Tuning a nanobody against a DUF427 protein

The target was a DUF427 domain-containing protein, possibly represented here by a single domain. The site was a surface of strands and loops, mixing aromatic side chains and prolines with charged residues.

Target sequence: MSTSNVPNPARSVKTPGPDHPITIERNPSRVVVTVAGRIVADTRDALMLREAHYPPVFYIPRKDVDMALLERTDHSTYCPYKGDAAYFSIPSGGERAVDAIWTYESPFPAVEPIRDHLAFYADRVDSIEQHQ

Starting nanobody (VHH): QVQLQESGGGSVQAGGSLKLSCAASGRIDSSYYLGWFRQAPGQDREFVATIASSGVRFYADSVKGRFTISRDNAKNTGYLQMNSLKPEDTAVYYCAAFIFRPSDGPVTYVYWGQGTQVTVSS

Residues are numbered sequentially along each chain, not by an antibody scheme. All structures and binding effects here were inferred by computation, not observed.

At the start, the nanobody's CDR1 and CDR2 gathered around target Ala122 and Asp123, while CDR3 lay against target Tyr54, Pro55, Trp102 and Tyr121. Framework Lys64 hydrogen-bonded to target Gln130. Each trial was made on the current lead and compared with it.

When V56N was introduced in CDR2, the predicted verdict was a large improvement. The binder's valine had only packed against target Ala122, Ser127 and Ile128. Asparagine kept the Ser127 contact and hydrogen-bonded to the backbone of target Ala122, Val125 and Ile128. An amide both donates and accepts hydrogen bonds, which probably suited this exposed main chain. The variant became the current lead.

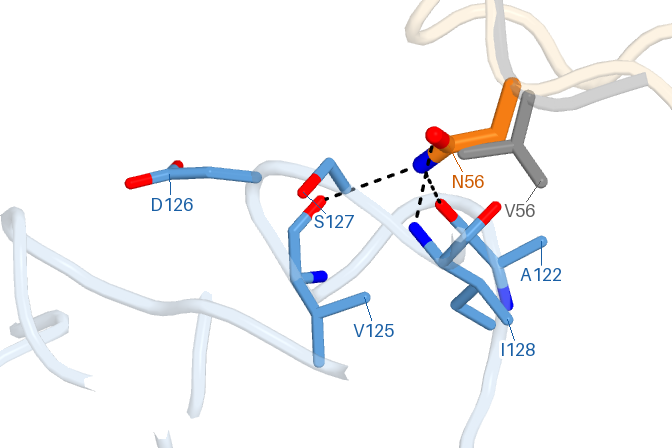
V56N beside target Ala122, Val125, Ser127 and Ile128, with the old side chain gray, the new one orange and target residues blue. Only one of the repeated predictions is pictured each time, with dashes for its possible hydrogen bonds; the discussion ignores those that don't recur across predictions.

In silico, the affinity of a variant combining S54A in CDR2 with D104W and G105D in CDR3 declined sharply. Alanine gave up the serine's hydrogen bond to the target Ala122 backbone. The new tryptophan only grazed target Thr77 and Tyr87, and the aspartate packed on target Cys79. The missing hydroxyl was a plausible culprit, but the mutations were not separated.

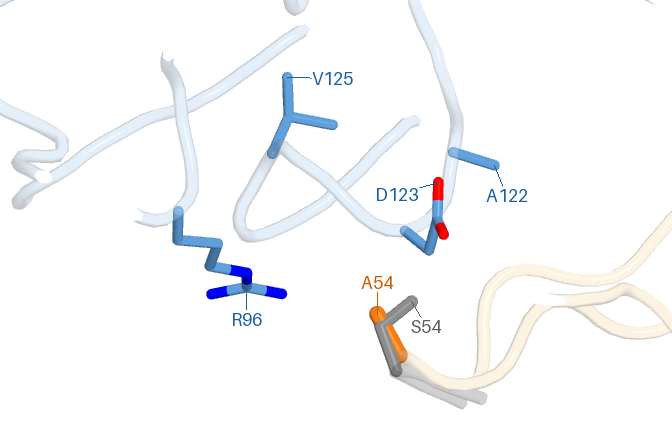
S54A near target Arg96, Ala122, Asp123 and Val125.

A52R, in CDR2, greatly weakened predicted binding. The binder's alanine had sat against target Ala122 and Asp123, and with arginine the complex could not be placed reliably. Despite the nearby negative charge, there was probably no room for so long a side chain.

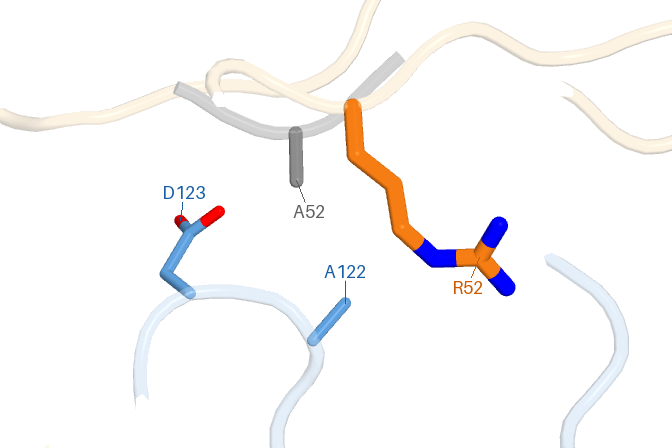
A52R with target Ala122 and Asp123.

Modelled binding after P102E, in CDR3, was about the same. Glutamate kept the proline's backbone hydrogen bond to target His75 and formed a salt bridge with target Arg124, but also approached the like-charged target Asp99. Attraction and repulsion may have cancelled, and the mutation was not kept.

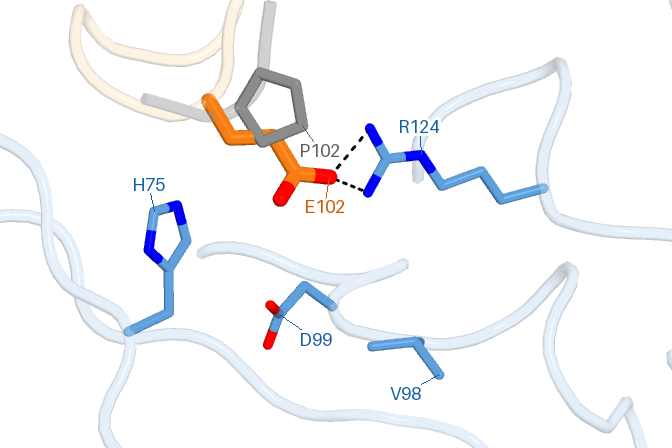
P102E among target His75, Asp99 and Arg124.

With S54W, the computed verdict was severe impairment. Tryptophan packed on target Arg96 and Asp123 and bonded to the Asp123 backbone, but the serine's bond to target Ala122 disappeared. Binder Asn56 also lost target Val125, and binder Phe58 left target Met48 and Pro56. The bulky ring seemed to unsettle its CDR2 neighbours.

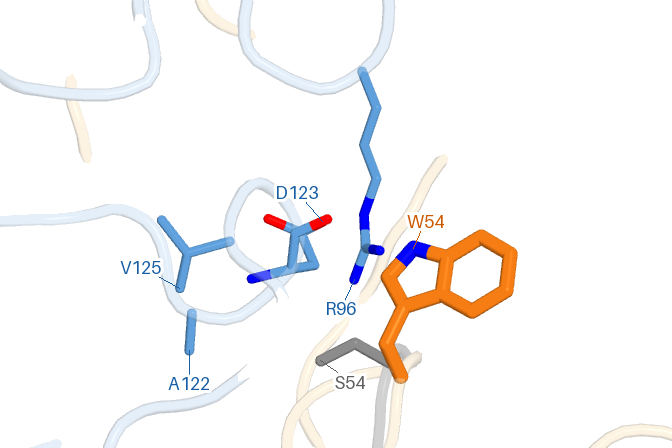
S54W with target Arg96, Ala122, Asp123 and Val125.

The predicted affinity of the CDR3 variant V110L was on par with the current lead. Valine had packed on target Tyr54, whereas leucine found no lasting partner. The nanobody shifted, gaining a salt bridge from its Asp61 to target Arg50 but losing its Tyr33 bond to target Ala122, among other exchanges. These apparently balanced, and valine stayed.

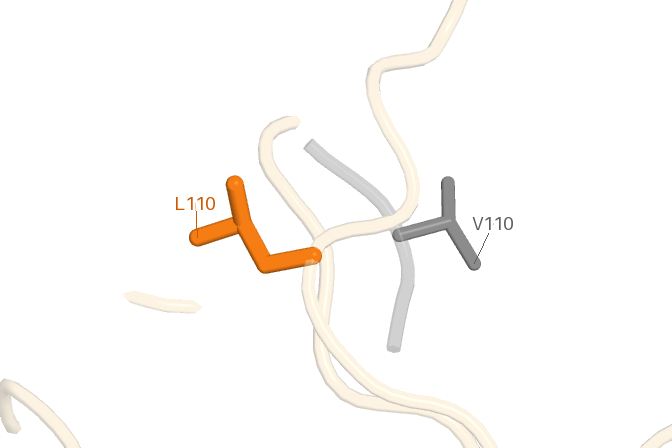
V110L, with the old binder laid onto the new pose and no target residue near enough to draw.

N56F weakened computed binding by a wide margin. Phenylalanine packed on the target's Phe58, Ala122 and Ile128 but could make none of the asparagine's backbone hydrogen bonds. As with the original valine, hydrophobic contact looked a poor substitute for polar pairing.

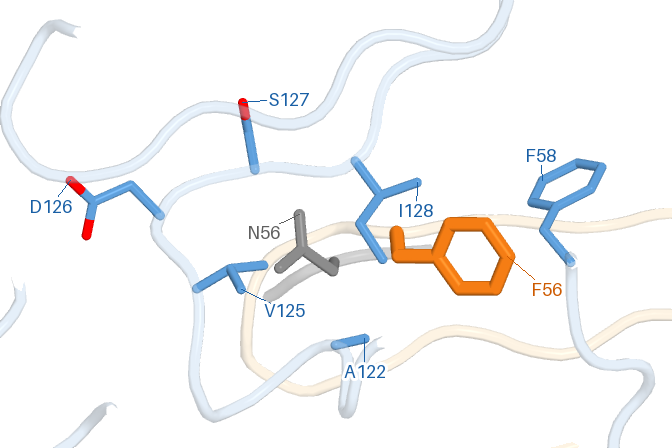
N56F beside target Phe58, Ala122, Val125 and Ile128.

Predicted binding after S53G, in CDR2, was much weaker. The serine had only brushed target Asp123, so losing that contact hardly explained the drop. Binder Thr50 also left target Pro55, and binder Asn56 lost its bond to target Val125, hinting that glycine loosened the loop.

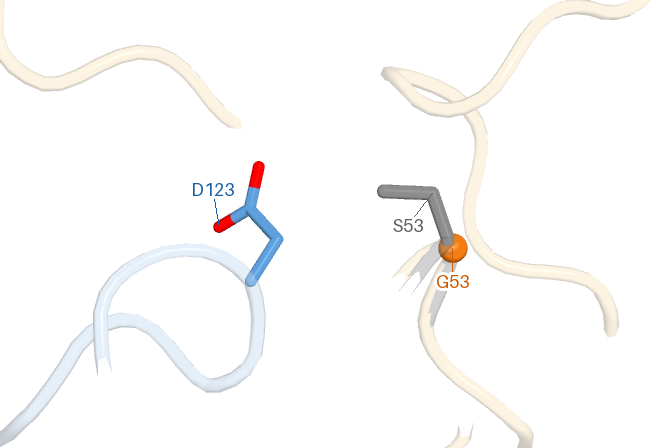
S53G next to target Asp123.

When G105T was introduced, the modelled result was impairment. The binder's glycine had lightly touched target Thr77, Tyr87 and Tyr121, and threonine still skimmed Thr77 and Tyr87. The contacts explained little, though a branched residue may have restricted the CDR3 backbone.

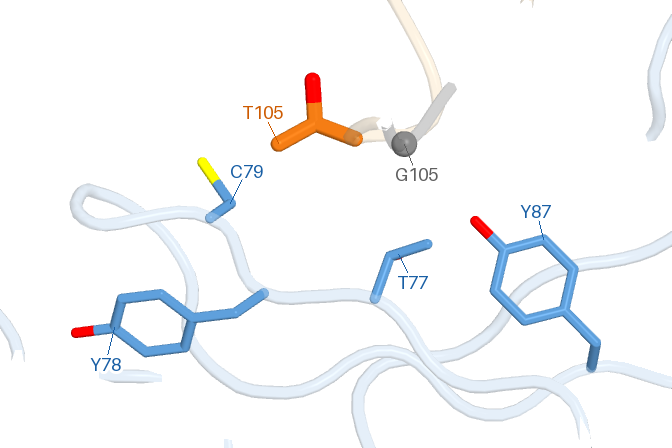
G105T near target Thr77, Cys79 and Tyr87.

In silico, the S54N variant's affinity improved. Asparagine preserved the serine's bond to the target Ala122 backbone and its packing on target Asp123, and added a bond to the target Val125 backbone. Binder Tyr33 gained hydrogen bonds to Asp123, although binder Asn56 released target Ile128. A compact amide seemed to extend the network without tryptophan's bulk, and this became the current lead.

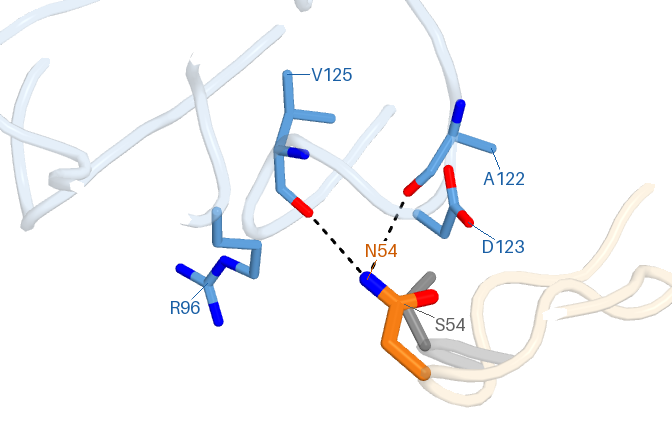
S54N with target Ala122, Asp123 and Val125.

F58I, in CDR2, weakened predicted binding. The binder's ring had rested on the target's Met48, Pro56 and Phe58, while isoleucine only just reached the latter two. Binder Lys64 also lost its bond to target Gln130. In this pose, the smaller side chain probably left the hydrophobic patch underfilled.

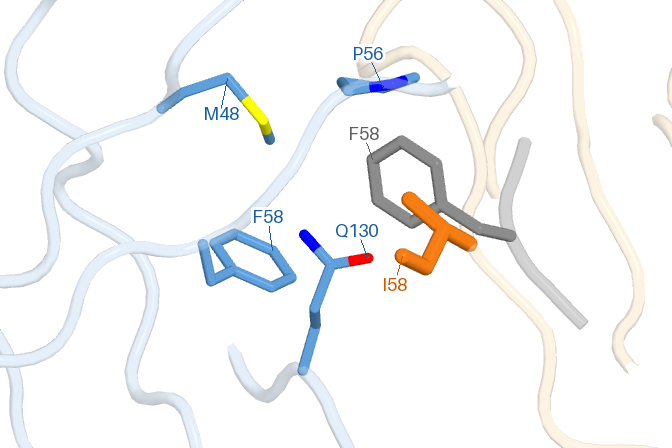
F58I facing target Met48, Pro56, Phe58 and Gln130.

Computed binding after F58I together with S103A and G105S was far weaker. Isoleucine retained packing only on the target's Phe58, and the bond from binder Lys64 to target Gln130 went again. In CDR3, the alanine and serine, like the residues they replaced, made only glancing contacts. The blame could not be apportioned.

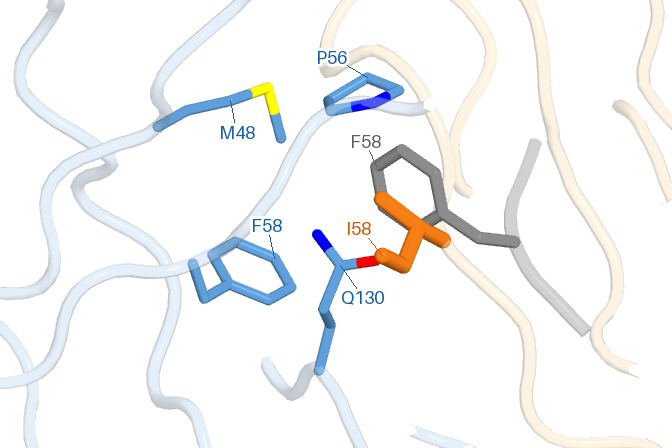
F58I in the combined variant, with target Met48, Pro56, Phe58 and Gln130.

With S53N, the predicted verdict was essentially no change. Asparagine gave up the serine's faint contact with target Asp123 and found no other. Set beside the glycine result, this suggested that the position mattered more for loop shape than for touching the target. Serine was retained.

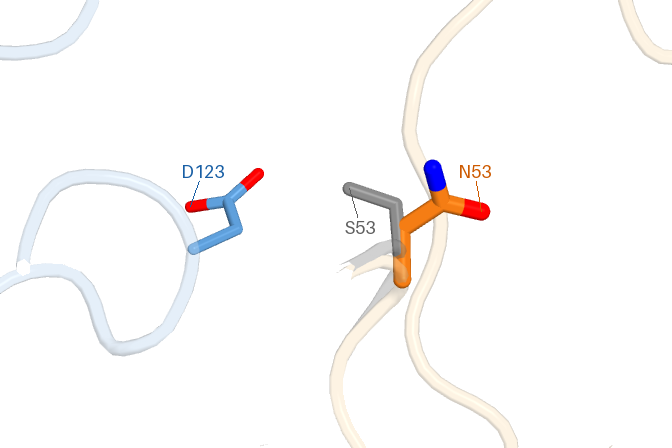
S53N next to target Asp123.

The modelled affinity of a variant carrying F100Y, P106I and Y109D, all in CDR3, declined. Tyrosine packed on target Tyr121 as phenylalanine had, and binder position 109 stayed out of steady contact. Isoleucine lost the proline's packing on target Trp102, a possible cause that was not tested alone.

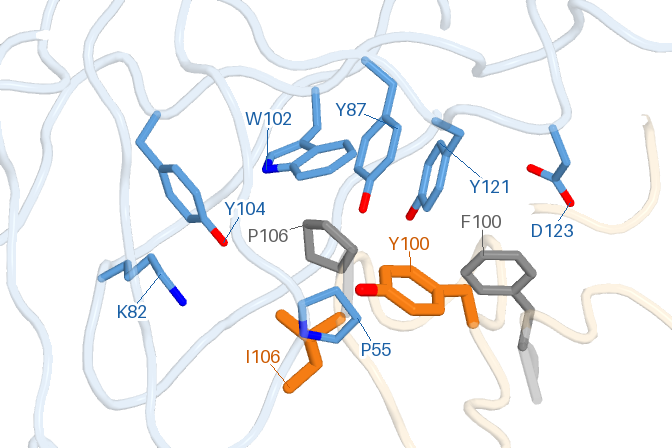
P106I and F100Y near target Trp102 and Tyr121.

F58I, F100W and S103A together improved predicted binding. The nanobody settled into a new pose, with the isoleucine on target Pro56 and the tryptophan on target Pro55 and Val57, away from the phenylalanine's old partner, Tyr121. Where serine had grazed target Thr77, alanine packed on target Trp102, and its backbone hydrogen-bonded to target Thr77, Tyr104 and Tyr121. Binder Asp61 paired with target Arg50, while binder Tyr33 and Ala52 left target Ala122. F58I and S103A had fared badly alongside G105S, so F100W may have enabled the rearrangement, but no variant isolated it. All three were carried into the current lead.

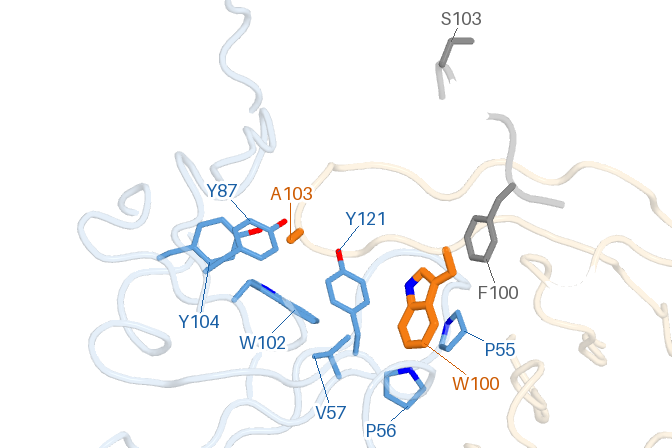
S103A and F100W with target Pro55, Val57, Trp102, Tyr104 and Tyr121, the old binder laid onto the new pose.

Predicted binding after T50I in CDR2, with F98Y and Y109D in CDR3, was much weaker. Isoleucine packed on target Pro55 as threonine had, and the new tyrosine added a bond to the target His53 backbone. In the shifted pose, however, binder Tyr109 had hydrogen-bonded to His53 and packed on it and target Tyr54, and aspartate did neither. Framework contacts with both went too. Losing that ring may have hurt, though the mutations came together, and none was kept.

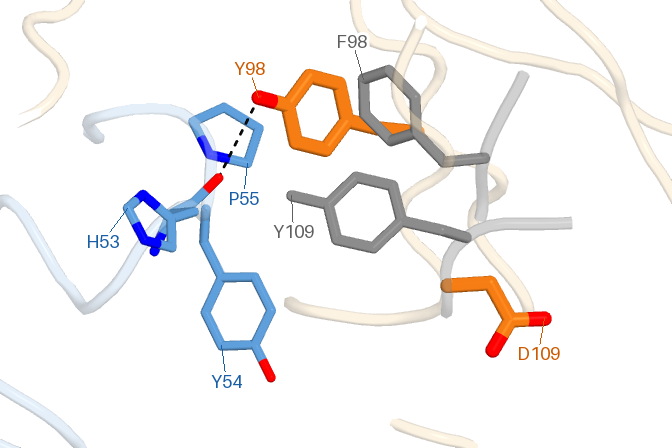
F98Y and Y109D beside target His53, Tyr54 and Pro55.

When N56I, A103S and P106T were introduced, the computed verdict was heavy impairment. Isoleucine merely packed where asparagine had bonded to the backbone of target Ala122, Val125 and Asp126. Serine kept the alanine's hold on target Trp102 and Tyr104 and bonded to target Tyr87 and Tyr121, while threonine lost the proline's light touch on target Tyr54. N56I was the natural suspect given the valine and phenylalanine results, but was not tested alone.

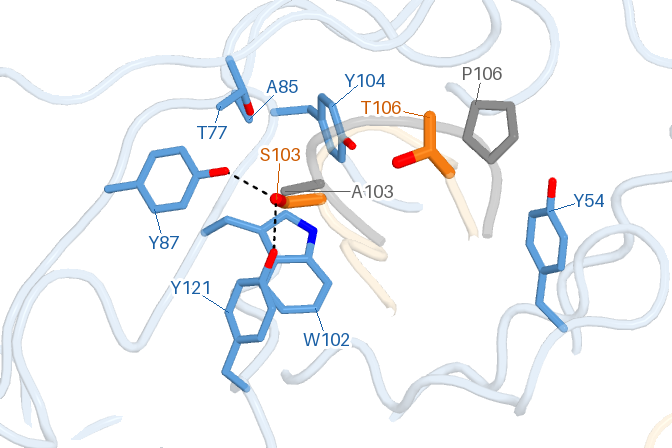
A103S and P106T with target Tyr54, Tyr87, Trp102, Tyr104 and Tyr121.

The best design carried S54N, V56N, F58I, F100W and S103A. It was predicted to bind far better than the starting nanobody, with a confidently modelled interface.

Final sequence: QVQLQESGGGSVQAGGSLKLSCAASGRIDSSYYLGWFRQAPGQDREFVATIASNGNRIYADSVKGRFTISRDNAKNTGYLQMNSLKPEDTAVYYCAAFIWRPADGPVTYVYWGQGTQVTVSS

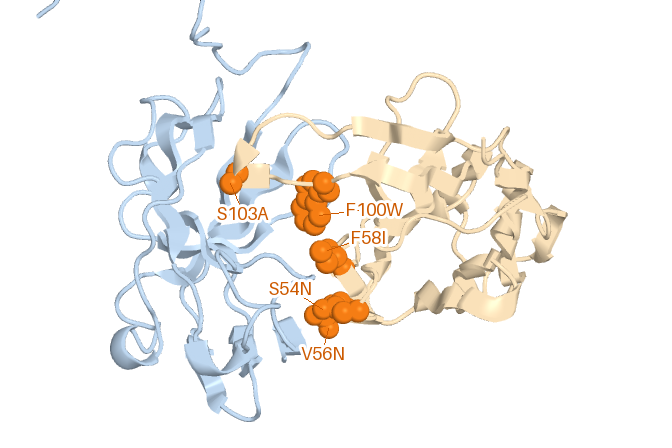
The final complex, with the target pale blue, the binder pale orange and side chains that differ from the start as orange spheres.

The predictions favored, most clearly, asparagines at binder positions 54 and 56, pairing with the target backbone at Ala122 and Val125, while binder Tyr33 held target Asp123. They also favored a hydrophobic cover for the target stretch from His53 to Val57, supplied by binder Phe37, Phe47, Phe98, Trp100 and Tyr109. Binder Ala103 lay against target Trp102 with its backbone hydrogen-bonded, and binder Asp61 and Lys64 met target Arg50 and Gln130. Isoleucine at binder position 58 was favored only in company with Trp100 and Ala103. On the binder, the things to avoid were hydrophobic residues at 56, bulk at 52 or 54, glycine at 53, threonine at 105 and, less certainly, aspartate in place of Tyr109.